A binder at this site on the UPF0250 protein H0V34_15105 has to cover an exposed patch of valine, isoleucine, methionine and tyrosine side chains on beta strands, while also accommodating the lysines and arginines around it. The binder here is a nanobody (VHH), numbered sequentially along its chain rather than by an antibody scheme. All structures, and all verdicts on whether binding rises, falls or holds, are computed rather than measured.

Target sequence: MTDDVQTESALKFPCDFPIKIVGHAKGHLREKVVEIIGHHVEELPDTAVTSRFSRHGKYESITAVVPASSRRQLDDIYREISACQSVIMAI

Starting nanobody: QVQLQESGGGLVQPGGSLRLSCAASGTSFDGYVMGWYRQAPGKERELVASILGDGDTFYAESVEGRFTISRDNVKNTLYLQMNSLKPEDTAMYYCRDFESGSWGQGTQVTVSS

Predicted starting complex, target first:
């Protein structure tokens, strides 16, 4: 049963939610993203996190498929990621 | 300082297309990180598309494959091509300059039969 369906129209929890994070290439972004997500979820398998660098190597983008239990958990993850100096955006 | 003005919104039927424009003035946004947000009634603004200084693009899962962000550095204009529009795409759309944190005034997109 997903009590939040009515208030979040499209999202049903629990779900595997892809968060995309972009930051500067030399900011150790993958390590920071994994650490931050680990504050909010018990297990994040290595295969849930993929990384690539932009065409000219200036930026790194991370996709983290997060096993999210609630909208509040997702919001907390986004807030903490966005507060990180190495992060330009999370989408 | 970059000043931003969105245009191109309107009323469109489901399955239709619109192209939003964001004209930047004051200075060139060449090399800037830019993005499009949207805000539906009663909801917070969400980032739906972004373009990096080197031209790489990123999209929210809900719009991937349907929306395309692009820019024209000669015209100093950011675009959002929106295809296969759905009623849930109804929102005020804003462009943002991530360098300064500036926002445009927004342009309304309404998808309704």
């Amino acid at each position: 049963m997903t009590d939040d369906v009515q208030t979040e129209s499209a999202l049903k929890f629990p779900c595997d939610f892809p968060i995309k994070i972009v930051g500067h290439a030399k900011g150790h972004l993958r390590e920071k993203v994994v650490e931050i997500i680990g504050h909010h979820v018990e297990e994040l398998p290595d295969t849930a996190v993929t990384s690539r660098f932009s065409r000219h190597g200036k930026y790194e983008s991370i996709t983290a498929v997060v096993p999210a239990s609630s909208r509040r958990q997702l919001d907390d993850i986004y807030r903490e990621i966005s507060a990180c100096q190495s992060v330009i955006m999370a989408i | 300082q970059v000043q931003l003005q969105e245009s191109g919104g309107g009323l469109v039927q489901p399955g239709g297309s619109l192209r939003l424009s964001c004209a930047a003035s004051g200075t060139s946004f060449d090399g800037y990180v830019m993005g499009w947000y949207r805000q539906a009634p009663g909801k917070e603004r969400e980032l739906v598309a972004s373009i990096l200084g080197d031209g790489d693009t990123f999209y929210a899962e809900s719009v991937e494959g349907r929306f395309t962000i692009s820019r024209d550095n000669v015209k100093n204009t950011l675009y959002l091509q929106m295809n296969s529009l759905k009623p849930e795409d109804t929102a005020m759309y804003y462009c943002r300059d991530f360098e300064s944190g500036s926002w445009g005034q927004g342009t309304q997109v309404t998808v309704s039969s």

In the starting model, the binder's Val33, Leu47, Ser50, Leu52, Phe58 and Phe98 cover a surface formed by the target's Val22, Tyr59, Ile88, Met89 and Ile91. The binder's Asp56 and Glu64 form salt bridges with target Arg52 and Lys20, respectively. Each trial mutates the best design so far and is compared with it.

In our computational screen, S50H+G53T is predicted to weaken binding greatly. Both positions are in CDR2, where Ser50 rests against target Met89 and Gly53 just brushes target Tyr59. The variant has no reliable docked structure. Two larger side chains may crowd the interface, but their effects cannot be separated.

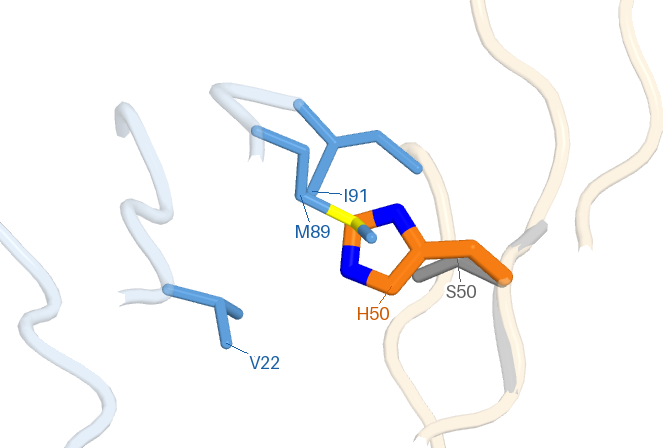
S50H in the variant overlaid on the earlier pose, near target Val22, Met89 and Ile91, with the old side chain gray, the new one orange and target residues blue. These views use one predicted model apiece and draw its polar contacts as dashes; the text counts only contacts that most of the models share.

Given G53L+D56S, the variant is expected to fall short of the starting design. Binder Asp56 pairs with target Arg52 and lies against target Ser54, and a neutral serine cannot supply that charge. Leucine also adds bulk to CDR2 beside target Tyr59. The model cannot place this variant with confidence, and either mutation could be responsible.

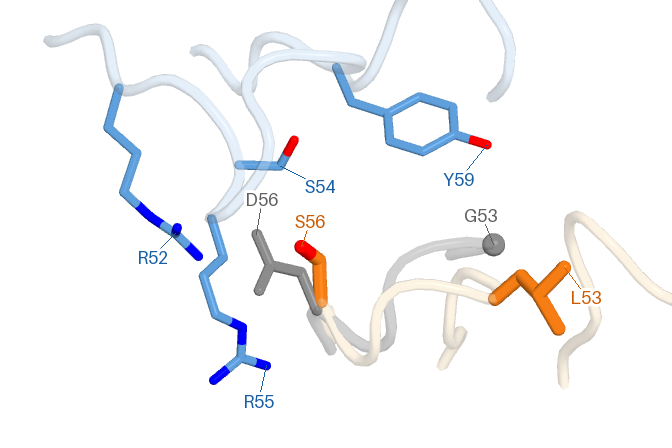
G53L+D56S overlaid on the earlier pose, with target Arg52, Ser54, Arg55 and Tyr59.

Computed for F98T: weaker binding to the target. In CDR3, Phe98 lies against target Met89, and with threonine there no dependable pose emerges. A small, partly polar side chain probably covers this hydrophobic spot too poorly.

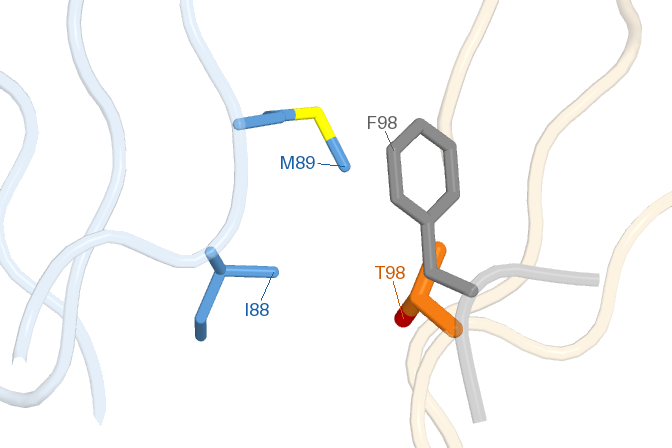
F98T with target Ile88 and Met89.

F98I is predicted to strengthen binding. Where the phenylalanine meets only target Met89, isoleucine contacts both Ile88 and Met89, and binder Phe58 gains a contact with target Lys20. Isoleucine is branched like threonine but larger and wholly nonpolar, which suggests that the spot needs hydrophobic bulk without needing a ring. F98I is carried forward.

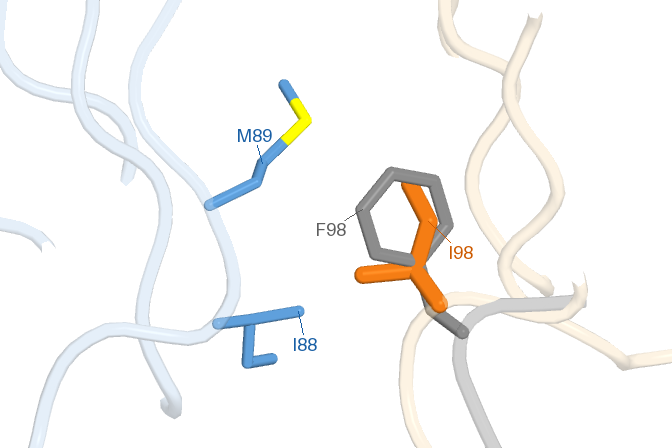
F98I with target Ile88 and Met89.

With G31P+I98E, the variant is expected to bind less well than the best design so far. Position 31, in CDR1, has no lasting target contact as either glycine or proline. Glu98 still touches target Met89 but loses Ile88, and the nanobody docks differently. A carboxylate is a plausible misfit on this nonpolar surface, although the proline could also disturb its own loop.

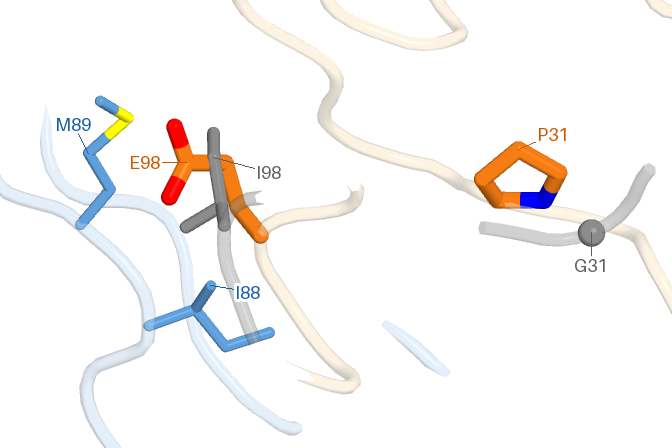
G31P+I98E with target Ile88 and Met89.

Computed for S50G: much weaker binding. Binder Ser50 sits against target Met89 in this design, whereas glycine keeps no consistent contact with the target. Removing the side chain may leave a gap in this arrangement of CDR2, or make the backbone more flexible.

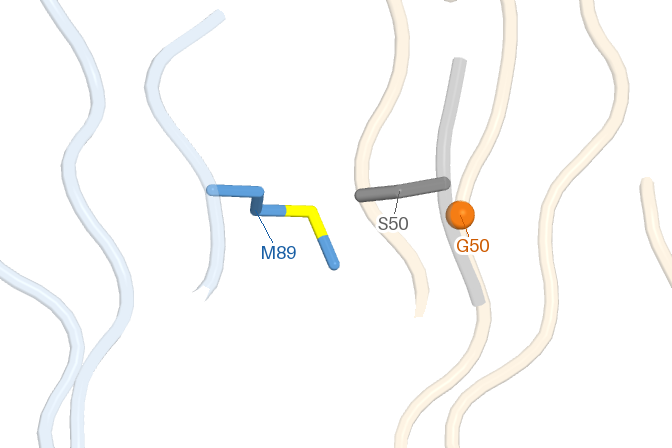
S50G with target Met89.

In our screen, G53P is predicted to improve binding. Proline turns the glycine's glancing contact with target Tyr59 into real packing, and Glu99 in CDR3 gains a hydrogen bond to the same tyrosine. In exchange, binder Ser50 eases away from target Met89, and binder Asp54 loses its hydrogen bond to target Ser54. The proline ring probably both stiffens CDR2 and offers the tyrosine a compact nonpolar surface. G53P joins F98I in the best design so far.

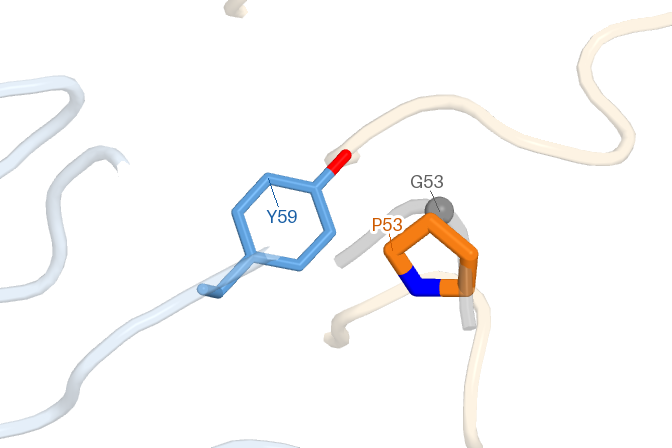
G53P with target Tyr59.

Given L52F, the variant is expected to fall far behind the best design so far. Leu52 in CDR2 fits against target Val22, and the phenylalanine variant cannot be docked convincingly. Both side chains are hydrophobic, so the likely difficulty is the size and rigidity of the ring.

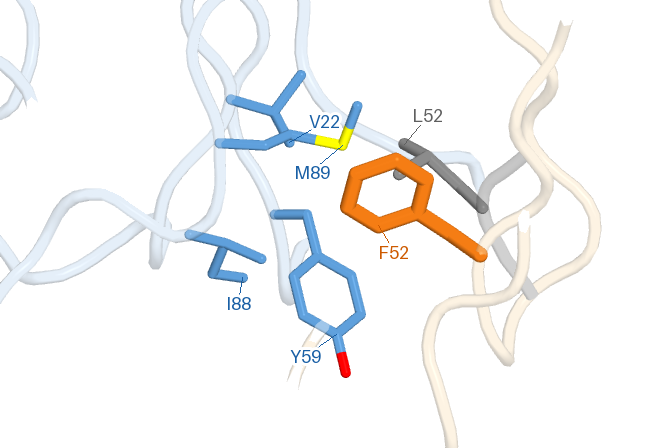
L52F with target Val22, Tyr59, Ile88 and Met89.

Computed for F58M: a large loss of binding. Phe58 in CDR2 spans target Lys20, Val22, Ser61 and Met89. Methionine keeps the first three and trades Met89 for Ile91, a modest change that hardly explains the size of the loss. A flat, rigid ring may fill this space better than a flexible chain.

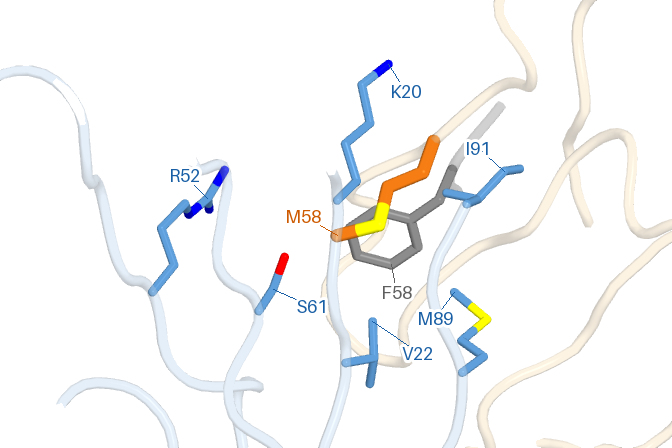
F58M with target Lys20, Val22, Ser61, Met89 and Ile91.

D54N is predicted to weaken binding. Binder Asp54 in CDR2 now lies against the target loop at Ser54 and Arg55 and hydrogen bonds to the backbone of Arg55. Asparagine only grazes these residues and loses the bond. Since the two side chains are nearly the same size, the negative charge is probably what suits this basic loop.

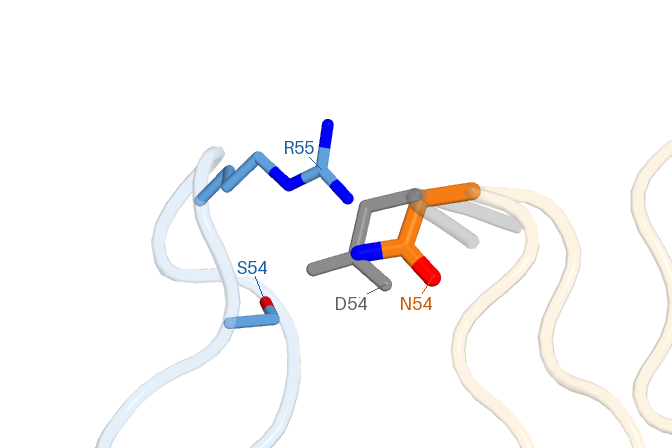
D54N with target Ser54 and Arg55.

With F58Q, the variant is expected to trail the best design so far. Glutamine keeps target Val22 but gives up the ring's contacts with Lys20, Ser61 and Met89, as might be expected of a narrower, polar side chain. The contacts do not explain why the penalty is smaller than for methionine, but both results point to a preference for phenylalanine.

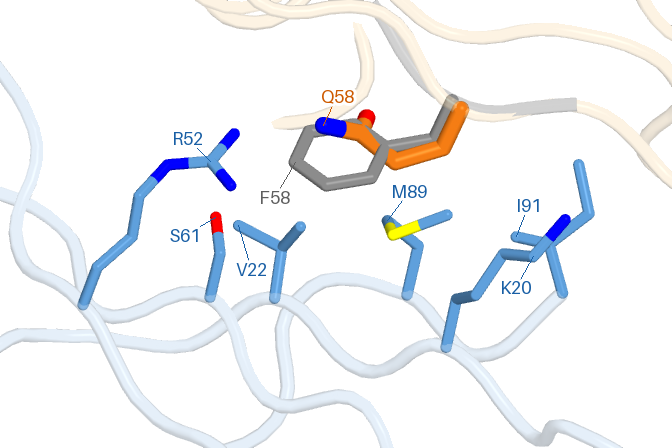
F58Q with target Lys20, Val22, Ser61 and Met89.

Computed for S50I+Y59I: far weaker binding. Ile50 presses against target Met89, which the serine now only skims, while Ile59 loses the backbone hydrogen bond that the binder's Tyr59 makes to target Lys20. The pose shifts, breaking the salt bridge from binder Asp56 to target Arg52 and separating binder Phe58 and Ala60 from target Met89 and Ile91, respectively. Extra bulk at 50 could wedge the surfaces apart, or branching at 59 could distort the backbone.

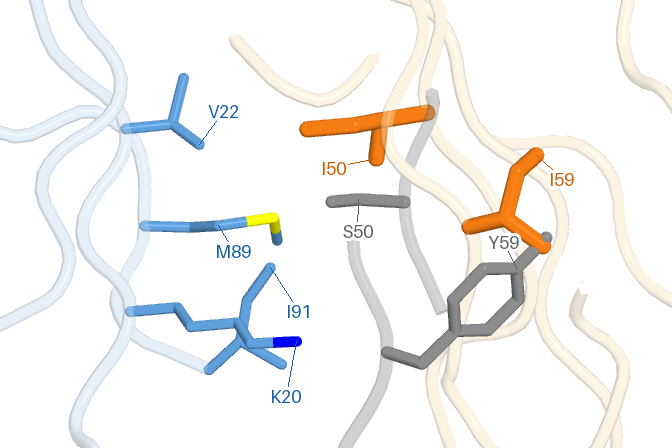
S50I+Y59I with target Lys20, Val22, Met89 and Ile91.

In our screen, S50G+Y59H is predicted to leave binding about unchanged. Binder His59 keeps the backbone hydrogen bond to target Lys20, so that bond does not require tyrosine. Gly50 lightly touches target Met89 and Ile91. Serine may be easier to spare now that Pro53 is present and the Met89 contact is already faint, although histidine could be offsetting a cost. Neither mutation is kept.

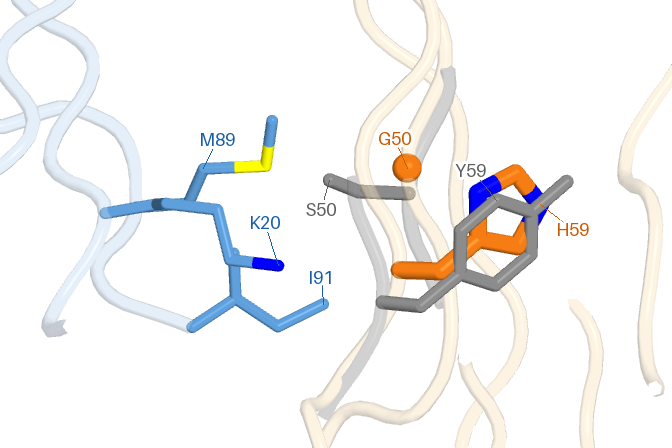
S50G+Y59H with target Lys20, Met89 and Ile91.

Given L52Y, the variant is expected to bind far less well than the best design so far. Tyrosine replaces the leucine that meets target Val22, and no trustworthy pose results. Together with L52F, this suggests that position 52 lacks room for an aromatic ring, with or without a hydroxyl.

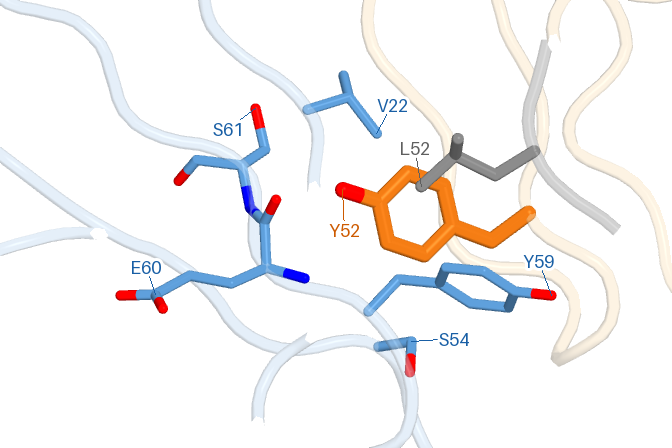
L52Y with target Val22, Ser54, Tyr59, Glu60 and Ser61.

Computed for S50E+D54Y: a steep drop in binding. The pair puts a charge at binder position 50, near target Met89, and swaps the aspartate bonded to the backbone of target Arg55 for a bulky neutral ring. The variant's placement is uncertain, so its new contacts are unknown. Either mutation could plausibly do harm.

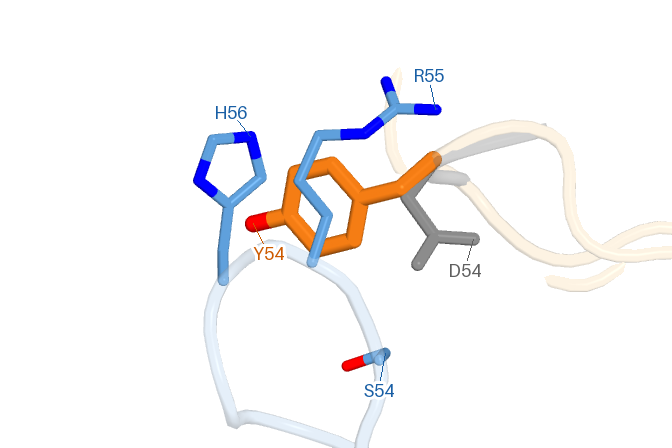
D54Y in the variant overlaid on the earlier pose, with target Ser54, Arg55 and His56.

E99D is predicted to reduce binding. Glu99 in CDR3 hydrogen bonds to target Tyr59 and lies against Ile88, while aspartate holds neither contact. Binder Ser50 regains its packing with target Met89, and binder Asp54 its bond to target Ser54, but these apparently do not compensate. The charge is unchanged, so the reach of glutamate's extra methylene is the likely difference.

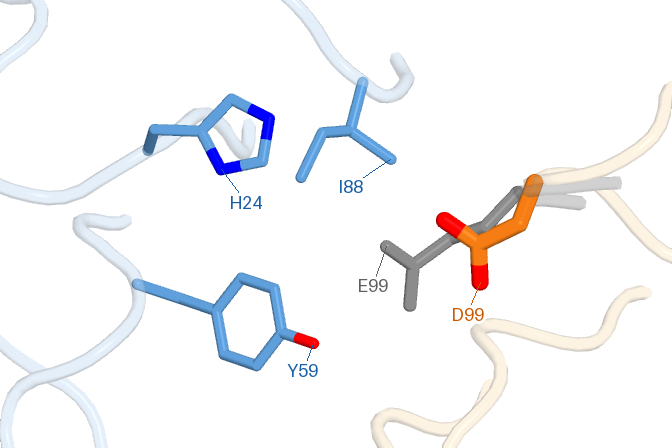
E99D with target His24, Tyr59 and Ile88.

With S50G+S100R, the variant is expected to surpass the best design so far. Gly50 grazes target Met89 and Ile91, where serine grazes only Met89, and Val33 in CDR1 gains packing against Met89. Position 100, in CDR3, makes no persistent target contact as either serine or arginine. Glycine may let the surfaces settle closer, or arginine may act indirectly on its loop, but the contacts do not settle which mutation helps. Both are kept.

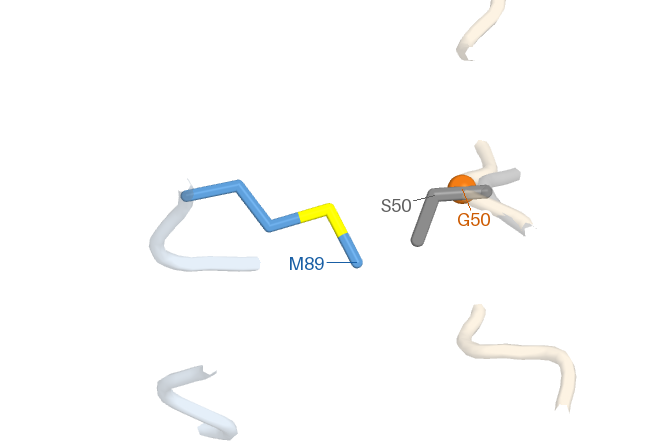
S50G with target Met89.

The best design overall carries S50G+G53P+F98I+S100R. It is predicted to bind far better than the starting nanobody, and its interface is modelled with confidence.

Final nanobody: QVQLQESGGGLVQPGGSLRLSCAASGTSFDGYVMGWYRQAPGKERELVAGILPDGDTFYAESVEGRFTISRDNVKNTLYLQMNSLKPEDTAMYYCRDIERGSWGQGTQVTVSS

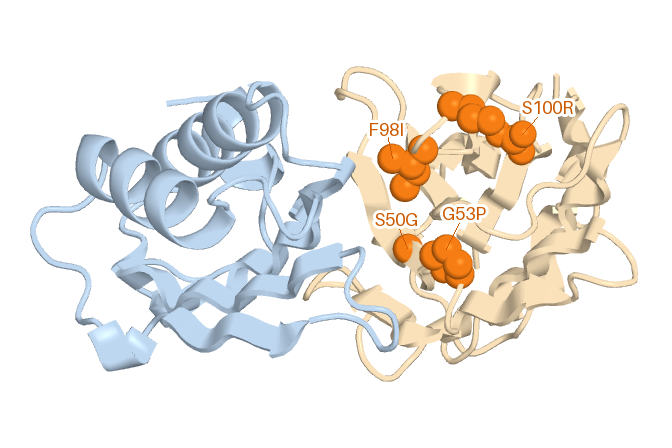
The whole final complex, with the target pale blue, the binder pale orange and the side chains that differ from the start shown as orange spheres.

For this target, the predictions favor a closely fitted hydrophobic center. On the binder, that means leucine at 52 against target Val22 and Tyr59, proline at 53 against target Tyr59, phenylalanine at 58 across target Val22, Ser61 and Met89, and isoleucine at 98 on target Ile88 and Met89. Binder Val33, Leu47 and Ala60 complete the cover, though no trial varies them. Position 50 appears best kept small, with glycine costly alone before Pro53 is present but acceptable in two later combinations.

Around that center, the predictions favor acidic side chains of the right length: binder Asp54 at the backbone of target Arg55, and the longer Glu99 reaching target Tyr59. The final model also retains salt bridges from binder Asp56 to target Arg52 and from binder Glu64 to target Lys20, along with the backbone bond from binder position 59 to Lys20, although no trial isolates their value. The predictions argue against aromatic rings at 52, flexible or polar replacements for Phe58, a small polar residue at 98, removing the charge at 54 and shortening Glu99. Larger residues at 50 and a charge at 98 also look unfavorable, but that evidence comes only from paired mutations.